How a designed protein meets a tryptophan, and what else it has to meet

What should a binder put against a tryptophan? The target, a periplasmic heavy metal sensor from Desulfofervidus auxilii, offers one on a long helical surface, with greasy side chains on one side and many positive charges nearby. Our binder is a small protein of 73 residues. Every structure and every verdict on binding here comes from computation, not from an experiment.

The target's sequence: MLLICVLATMSISWGESFRTFKDVKKQVITLRNWELMQEFNLEGERATEVFNILKKYDDEREKILVKRRQILKNLKEKVENPAIPEEELTKLIKEVKEIDAQLAELKGKEIKALSKVFSIREIGKYVLFMERFPRMMREALRMHRMQKRGLEDK
The binder we begin with: MDLFELFAIFERLVDLAAKGDYKEMAKFIEENMDPDGRKIANALAKSLFEDMEFITDDDNGDDILDFIFKIVF

Here is the predicted structure of the unmutated complex.
């Protein structure tokens, strides 16, 4: 009985942090898809096809980015340690370069897949949207924080 | 539409995204696009910014947000 309570408490703490990450990612995807439907006037099967393509490449990017984070964490832990052979650092640096090449290739594949649903003009709009939207979200977050701070300073 | 109904709609959208049921997500967005759709988009953005603020309260938070943005964009 007490062991179950301890395990539940530990599970809740760890699960809370993981759930928050998943919730934010899902919300970013949801907002992106909502804005894409509005900007591109997506409807019906066309919207579904676009969202399925985006999901495939979101999932593939996440796998690659997880590996990249692990490589960079490993490099960070080792770069200041003189006991680590330079050959090992060289290998890690090469792995980062290879991962970044994979991410660039994946973006090209996503655009190619979308070209089956989007015209060339719509592909151009999509590229611009994907550059602009995350910047707009960071700006909106900064303004939200400023409004919250103003209310707290009253 | 009251605030409780807006949160229920928001939770359904996030749940559909979590399940990967993008056909139903697209249908649901299409049905709510205008003008109640703007209220829903505003509620989504507000909820998202509150969750993003929670994640970015410490020094590691901006890295987590950057990671999510690199996945999605």
């Amino acid at each position: 009985m007490l062991l179950i309570c301890v395990l539940a408490t530990m599970s809740i703490s760890w699960g809370e942090s993981f759930r928050t990450f998943k919730d934010v990612k899902k919300q970013v995807i949801t907002l992106r898809n909502w804005e894409l439907m509005q900007e591109f006037n997506l409807e019906g099967e066309r919207a579904t096809e676009v969202f399925n393509i985006l999901k495939k490449y979101d999932d593939e990017r996440e796998k690659i980015l997880v590996k990249r984070r692990q490589i960079l964490k490993n490099l960070k832990e080792k770069v200041e340690n003189p006991a680590i052979p330079e050959e090992e650092l060289t290998k890690l640096i090469k792995e980062v370069k290879e991962i970044d090449a994979q991410l660039a290739e994946l973006k090209g594949k996503e655009i190619k897949a979308l070209s089956k649903v989007f015209s060339i003009r719509e592909i151009g709009k999509y590229v611009l949207f994907m550059e602009r939207f995350p910047r707009m979200m960071r700006e909106a977050l900064r303004m939200h924080r400023m409004q919250k701070r103003g209310l707290e300073d009253k | 539409m009251d605030l409780f109904e807006l949160f229920a709609i928001f939770e359904r959208l996030v749940d559909l995204a979590a399940k990967g049921d993008y056909k139903e997500m697209a249908k649901f967005i299409e049905e709510n696009m205008d003008p109640d759709g703007r209220k829903i988009a505003n509620a989504l953005a507000k909820s998202l910014f509150e969750d993003m603020e929670f994640i970015t309260d410490d020094d590691n938070g901006d890295d987590i947000l950057d990671f999510i943005f690199k996945i999605v964009f």

The tryptophan is the target's W34. In the starting model, the binder's L13, I29 and I40 all rest against it. The binder's last helix, ending in F73, lies along the target's V28, F133 and P134. This starting binder is our first reference, and a design replaces it only if it is predicted to do better.

Is the design with M25→F, D51→S and F69→L predicted to be a stronger binder? No, it is expected to bind about as well, and the reference stays. On the binder's second helix, F25 keeps M25's contact with the target's T30 and adds N33 and F51. S51, on helix 3, still hydrogen-bonds to Q27. On helix 4, L69 loses V28 but keeps P134, M137 and R138. Perhaps the small gains and losses cancel.

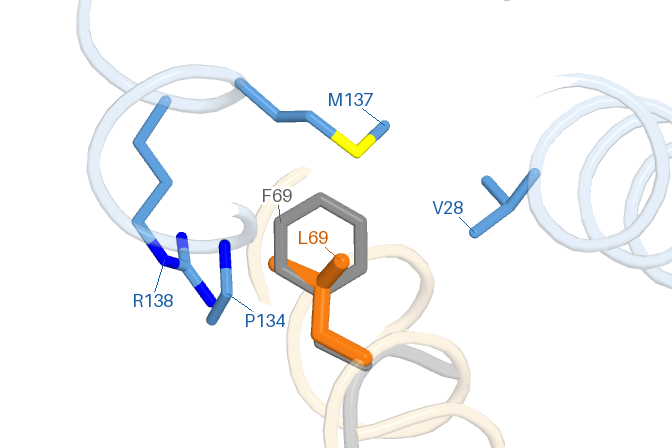
The binder's F69→L, with the old side chain in gray, the new one in orange, and the target's V28, P134, M137 and R138 in blue. These views use one predicted model apiece and draw its polar contacts as dashes; some don't hold up in repeat predictions, and the text doesn't count them.

With Y22→Q, F54→Y and K70→E, is predicted binding to the target tightened or loosened? Tightened, by the look of the model, and this design becomes the reference. On helix 2, Q22 gives up the target's I29, keeps F51 and K55, and adds N52. Position 54 has no steady contact before or after. On helix 4, K70 sits near the like charge of the target's R68, while E70 forms a salt bridge with R69. That switch of charge may help, though the three replacements are not separated.

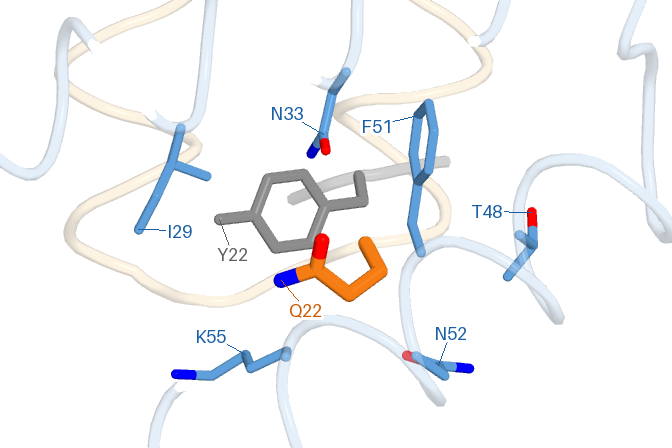
The binder's Y22→Q beside the target's I29, N33, T48, F51, N52 and K55.

Consider V14→H, F69→E and F73→W. Do they raise, lower or preserve predicted binding? They lower it, by a large margin, so the reference stays. The model gives no trustworthy placement for this design, so only the old contacts can guide us. V14 touches the target's K26, F69 lies among V28, P134, M137 and R138, and F73 fills a pocket that includes M130 and F133. Glutamate's charge is probably unwelcome in the mostly greasy surroundings of position 69.

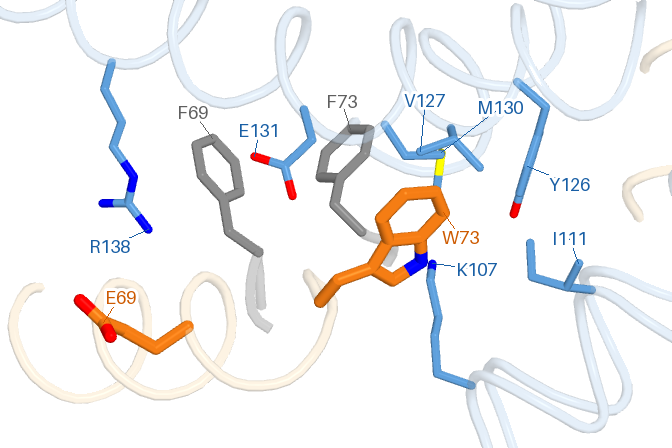
The binder's F73→W and F69→E, laid onto the earlier design's pose, near the target's K107, I111, Y126, V127, M130, E131 and R138.

Is the design with F4→G, A41→V and L48→M predicted to be a stronger binder? No, it is expected to be a weaker one, and the reference stays. In the reference, F4 has no steady contact, A41 only grazes the target's L31, W34 and E35, and L48, on helix 3, lies against Q27, V28 and M137. The new pose is too uncertain to read, and the old contacts do not explain the loss.

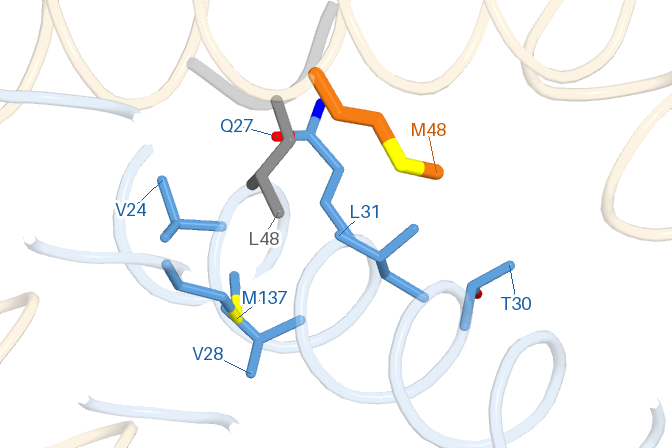
The binder's L48→M beside the target's V24, Q27, V28, T30, L31 and M137.

With F10→W, E11→Y, L13→Q and I55→Q, is predicted binding tightened or loosened? Loosened, by the look of the model, and the reference stays. The whole binder shifts. On helix 1, W10 loses the target's F18 and only brushes Q27, as does Y11, while Q13 loses both T30 and W34. In the loop before helix 4, Q55 trades V24 for a light touch on T20. Polar glutamine is probably a poor substitute for a greasy side chain in these places.

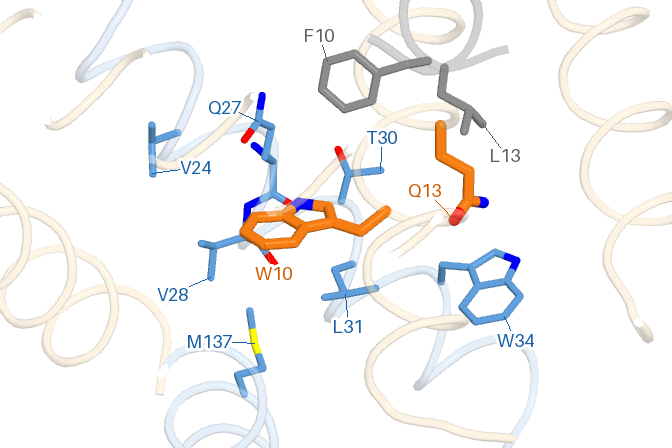
The binder's F10→W and L13→Q, with the old binder laid onto the new pose, near the target's V24, Q27, V28, T30, L31, W34 and M137.

Consider L44→M and F67→R. Do they raise, lower or preserve predicted binding? They raise it, and the pair is carried forward in a new reference. On helix 3, M44 keeps L44's contact with the target's W34 and adds L31. On helix 4, R67 holds on to F21 but loses L65 and V66, and it sits near the like charge of R69. The longer methionine may account for some of the gain, but the pair was not tested apart.

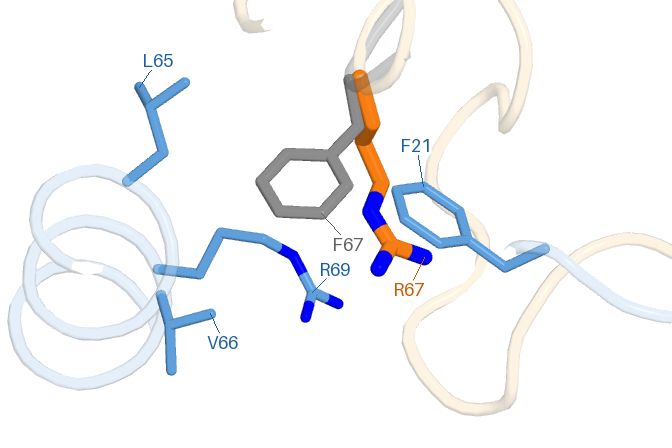
The binder's F67→R beside the target's F21, L65, V66 and R69.

Is the design with I40→M, E53→K, Y54→L and R67→Q predicted to be a stronger binder? No, it is expected to be far weaker, and the reference stays. In the reference, I40 rests on the target's W34, E53 lies against K148, R67 touches F21 and R69, and Y54 has no steady contact. The new pose cannot be trusted. Still, K53 would bring a positive charge towards a lysine, which plausibly hurts.

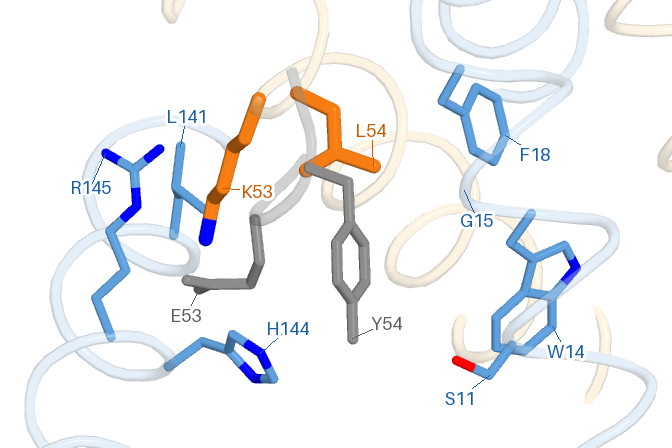
The binder's E53→K and Y54→L, laid onto the earlier design's pose, near the target's S11, W14, G15, F18, L141, H144 and R145.

With K23→L, E53→I, L65→F and I68→M, is predicted binding tightened or loosened? Loosened, and severely, by the look of the model, so the reference stays. Here too the new placement is unreliable. In the reference, K23 touches the target's T48, E53 meets K148, L65 meets R138, and I68 nestles among F21, V24, K25 and V28. I53 would have no negative charge to offer K148, which may be part of the trouble.

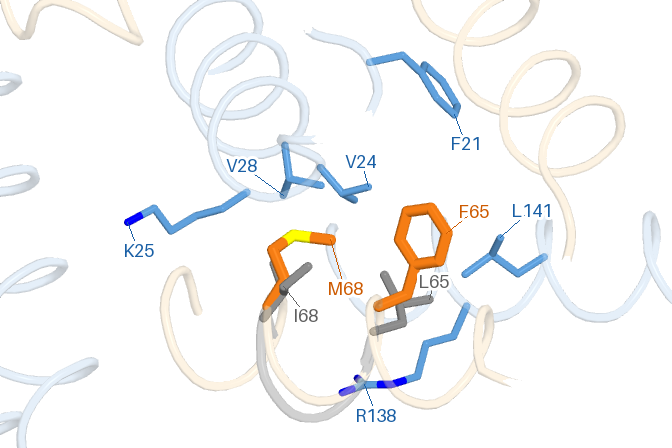
The binder's I68→M and L65→F beside the target's F21, V24, K25, V28, R138 and L141.

Consider A17→V, M33→R, L48→I and M52→A. Do they raise, lower or preserve predicted binding? They raise it, and all four enter the new reference. On helix 1, V17 keeps the target's K26 and adds I29 and T30. In the loop after helix 2, R33 gives up W34 and M37, but its side chain hydrogen-bonds to the backbone of L42 and forms a salt bridge with E43. I48 touches V28, L31 and M137 as well as Q27, while A52 loses L141. Arginine's charge suits E43, though the credit remains shared.

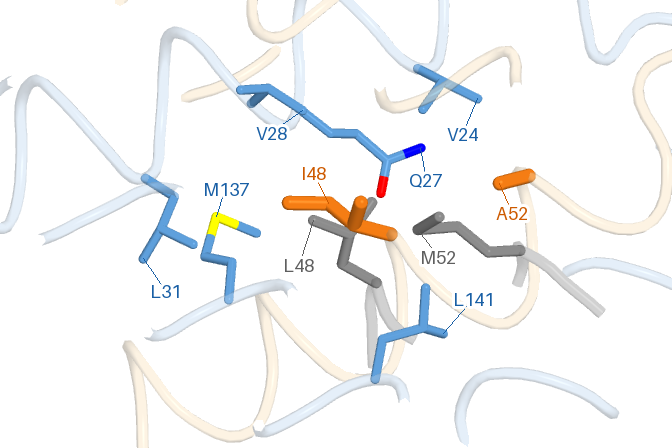
The binder's L48→I and M52→A beside the target's V24, Q27, V28, L31, M137 and L141.

Is the design with A45→I, D51→S, V72→F and F73→W predicted to be a stronger binder? Yes, stronger, and it becomes the reference. On helix 3, I45 settles on the target's L31, which A45 only grazes. S51 loses a salt bridge with R19 but keeps its hydrogen bond to Q27. Near the binder's end, F72 adds F133, and W73 trades V28, R32, F133 and P134 for I111, Y126 and V127, keeping K107 and M130. The larger side chains probably help as a group. W73 also appears in an earlier design that fares badly, so its company matters.

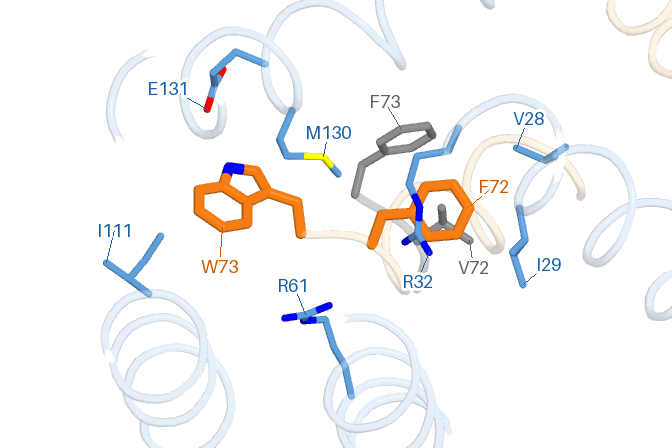
The binder's F73→W and V72→F beside the target's V28, I29, R32, R61, I111, M130 and E131.

With F10→H, A18→L, Y54→K and I55→V, is predicted binding tightened or loosened? Loosened, and by a wide margin, by the look of the model; the reference stays. H10 loses the target's Q27 and T30, and L18 merely skims K26. K54 has only a light touch on G15 and R19, where Y54 lies firmly on R19. V55 keeps T20 but loses V24. Setting a lysine beside an arginine is one likely cost among several.

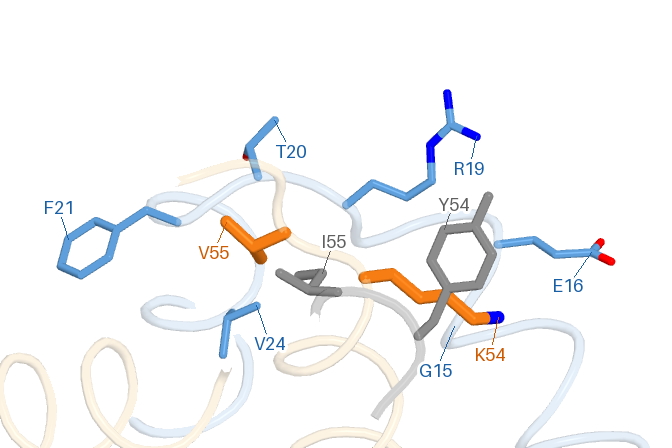
The binder's I55→V and Y54→K, with the old binder laid onto the new pose, near the target's G15, E16, R19, T20, F21 and V24.

Consider K23→R and I40→L. Do they raise, lower or preserve predicted binding? They preserve it, and the reference stays. On helix 2, R23 forms a salt bridge with the target's E45, where K23 barely reaches T48. On helix 3, L40 rests on W34 just as I40 does, perhaps because the two are similarly greasy. The new salt bridge brings no visible gain.

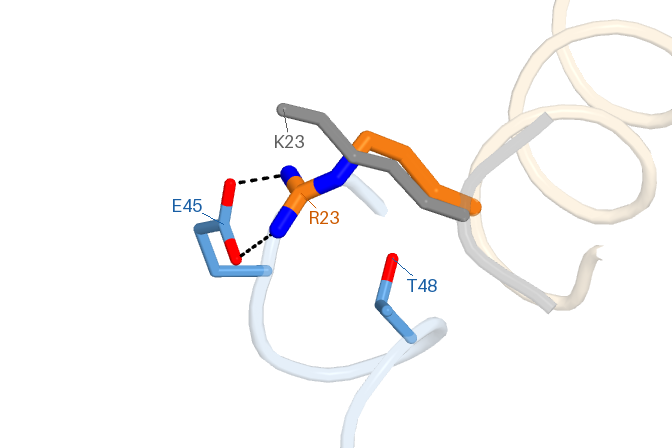
The binder's K23→R beside the target's E45 and T48.

Is the design with V17→P, Q22→M, A26→L and E70→R predicted to be a stronger binder? No, it is expected to be far weaker, and the reference stays. P17 loses the target's I29 and T30. M22 gains M37 and A47, and L26 sits on M37 and E43, so greasy contact grows on helix 2. R70 meets the like charges of R68 and R138. Proline fits poorly inside a helix, and that may outweigh the gains.

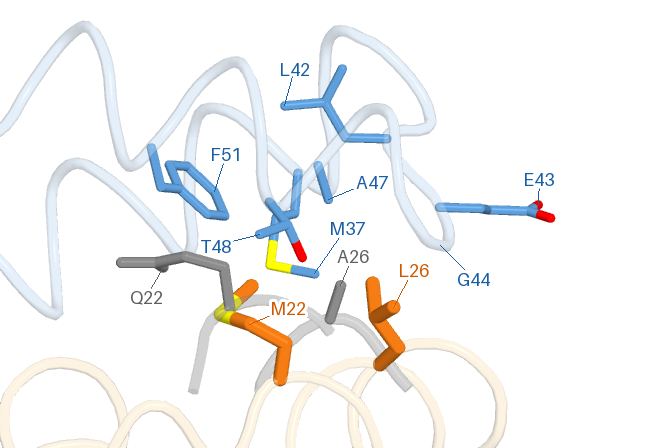
The binder's Q22→M and A26→L, with the old binder laid onto the new pose, near the target's M37, L42, E43, G44, A47, T48 and F51.

With F49→L, D62→E and D66→N, is predicted binding tightened or loosened? Tightened, by the look of the model, and the three replacements join the reference. On helix 3, L49 drops the target's M137 but keeps A140, L141 and H144. On helix 4, E62 reaches L141, where D62 has no steady contact, and N66 swaps a salt bridge with R138 for a hydrogen bond. The unchanged E53 now forms a salt bridge with R145, which may contribute.

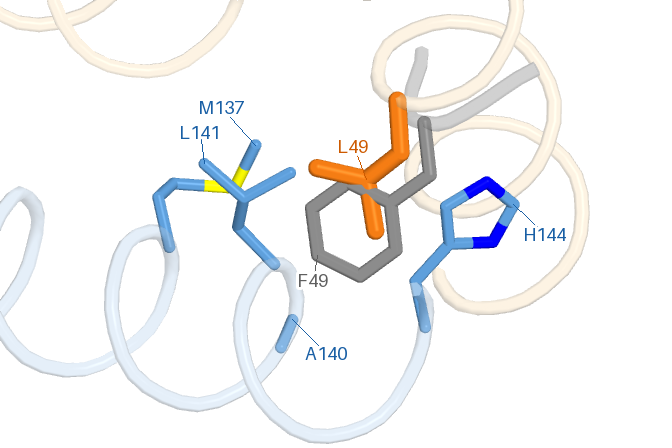
The binder's F49→L beside the target's M137, A140, L141 and H144.

Consider I55→L, D58→E and I64→V. Do they raise, lower or preserve predicted binding? They preserve it, and the reference stays. L55 keeps the target's R19, T20 and V24 and adds F21. The backbone of E58 gains a hydrogen bond to R145. V64, on helix 4, keeps both F21 and V24. Swapping one greasy side chain for another probably changes little here.

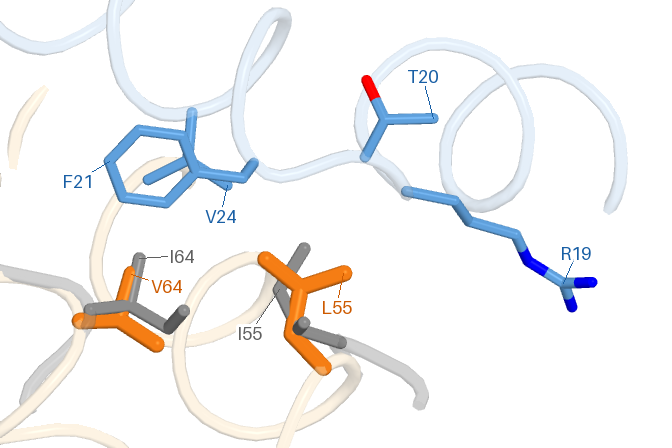
The binder's I55→L and I64→V beside the target's R19, T20, F21 and V24.

Is the design with L3→R, E11→D and I40→V predicted to be a stronger binder? No, it is expected to bind about as well, and the reference stays. Position 3, near the start of helix 1, has no steady contact either way. D11 loses E11's contact with the target's W14, at no visible cost. V40 still rests on W34, presumably because it remains greasy.

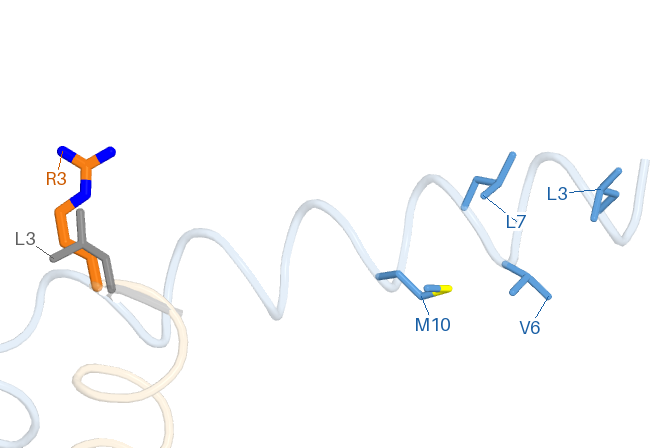
The binder's L3→R near the target's own L3, V6, L7 and M10.

With L13→F, I40→M and E53→N, is predicted binding tightened or loosened? Loosened, and heavily, by the look of the model, so the reference stays. F13 keeps the target's T30 and W34, and M40 keeps W34. N53, however, only grazes L141, H144 and R145, and the salt bridge with R145 is gone. Losing that charge pairing is a plausible cause, but not an isolated one.

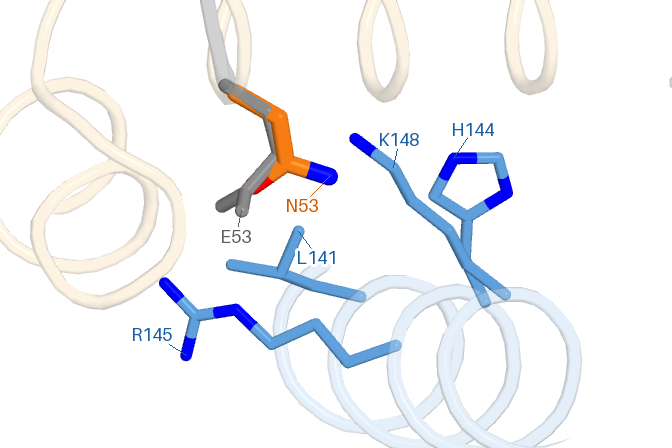
The binder's E53→N beside the target's L141, H144, R145 and K148.

Consider L13→R, V17→T and E50→M. Do they raise, lower or preserve predicted binding? They lower it, by a large margin, and the reference stays. R13 still lies on the target's W34 but loses T30. T17 loses I29 and just touches T30. M50 gives up a faint contact with S11 and H144. Putting charged and polar side chains where greasy ones sat is the likeliest fault.

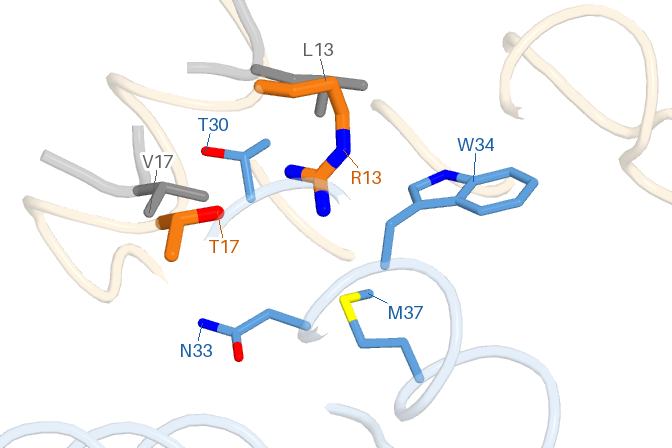
The binder's V17→T and L13→R, with the old binder laid onto the new pose, near the target's T30, N33, W34 and M37.

Is the design with F7→N, F72→V and W73→A predicted to be a stronger binder? No, it is expected to be weaker, and the reference stays. N7 loses the target's W14. V72 keeps I29 but loses V28, R32 and F133. A73 is left with P134 alone, where W73 covers K107, I111, Y126, V127 and M130. Three aromatic side chains go at once, and that lost surface probably explains the drop.

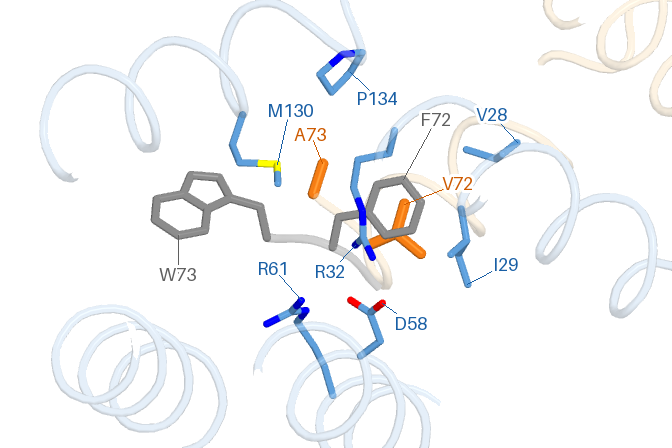
The binder's F72→V and W73→A beside the target's V28, I29, R32, D58, R61, M130 and P134.

So which design stands as the overall best? It is the one that brought in F49→L, D62→E and D66→N on top of the earlier gains, and it is predicted to bind far better than the starting binder.

The best design's sequence: MDLFELFAIFERLVDLVAKGDQKEMAKFIEENRDPDGRKIANAMIKSILESAEYITDDDNGEDILNRIFEIFW

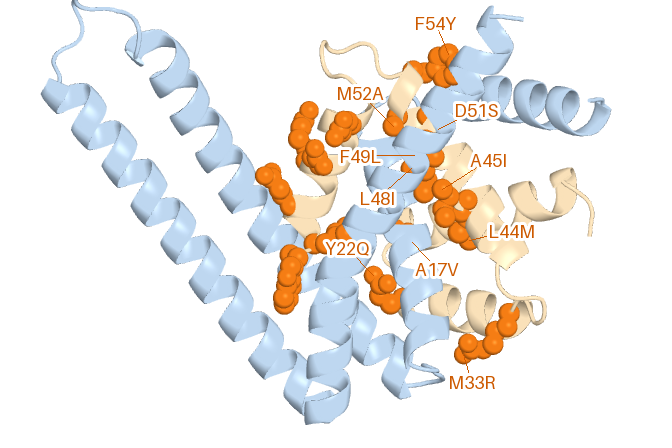
The whole final complex, with the target in pale blue, the binder in pale orange, and the side chains that differ from the start as orange spheres.

What, then, does this target want from a binder? Around W34, the predictions favor greasy side chains. At binder position 40, isoleucine, leucine and valine serve about equally, while methionine appears only in designs that fall far behind. At position 13, leucine is the safe choice, since glutamine, phenylalanine and arginine all sit in losing designs. Beside it, valine at 17 does well, and proline and threonine do not.

At the binder's end, the predictions favor broad aromatic side chains, F72 and W73, over the target's V28, F133, Y126 and M130. Position 69 should stay greasy: leucine there is harmless in its design, while glutamate belongs to a failing one. Isoleucine at 48 and a greasy residue at 55 also look sound, though valine at 55 appears in a poor design.

Charge should answer charge. The predictions favor glutamate at 53, facing the target's K148 and R145, and every design that replaces it falls far behind. Glutamate at 70 suits the arginines around it, and arginine at 33 suits E43. What to avoid is positive charge near the target's lysines and arginines, and polar groups in greasy spots, though R67 shows that the first rule can bend. Nearly all these replacements came in groups, so treat each lesson as a strong hint, not a proof.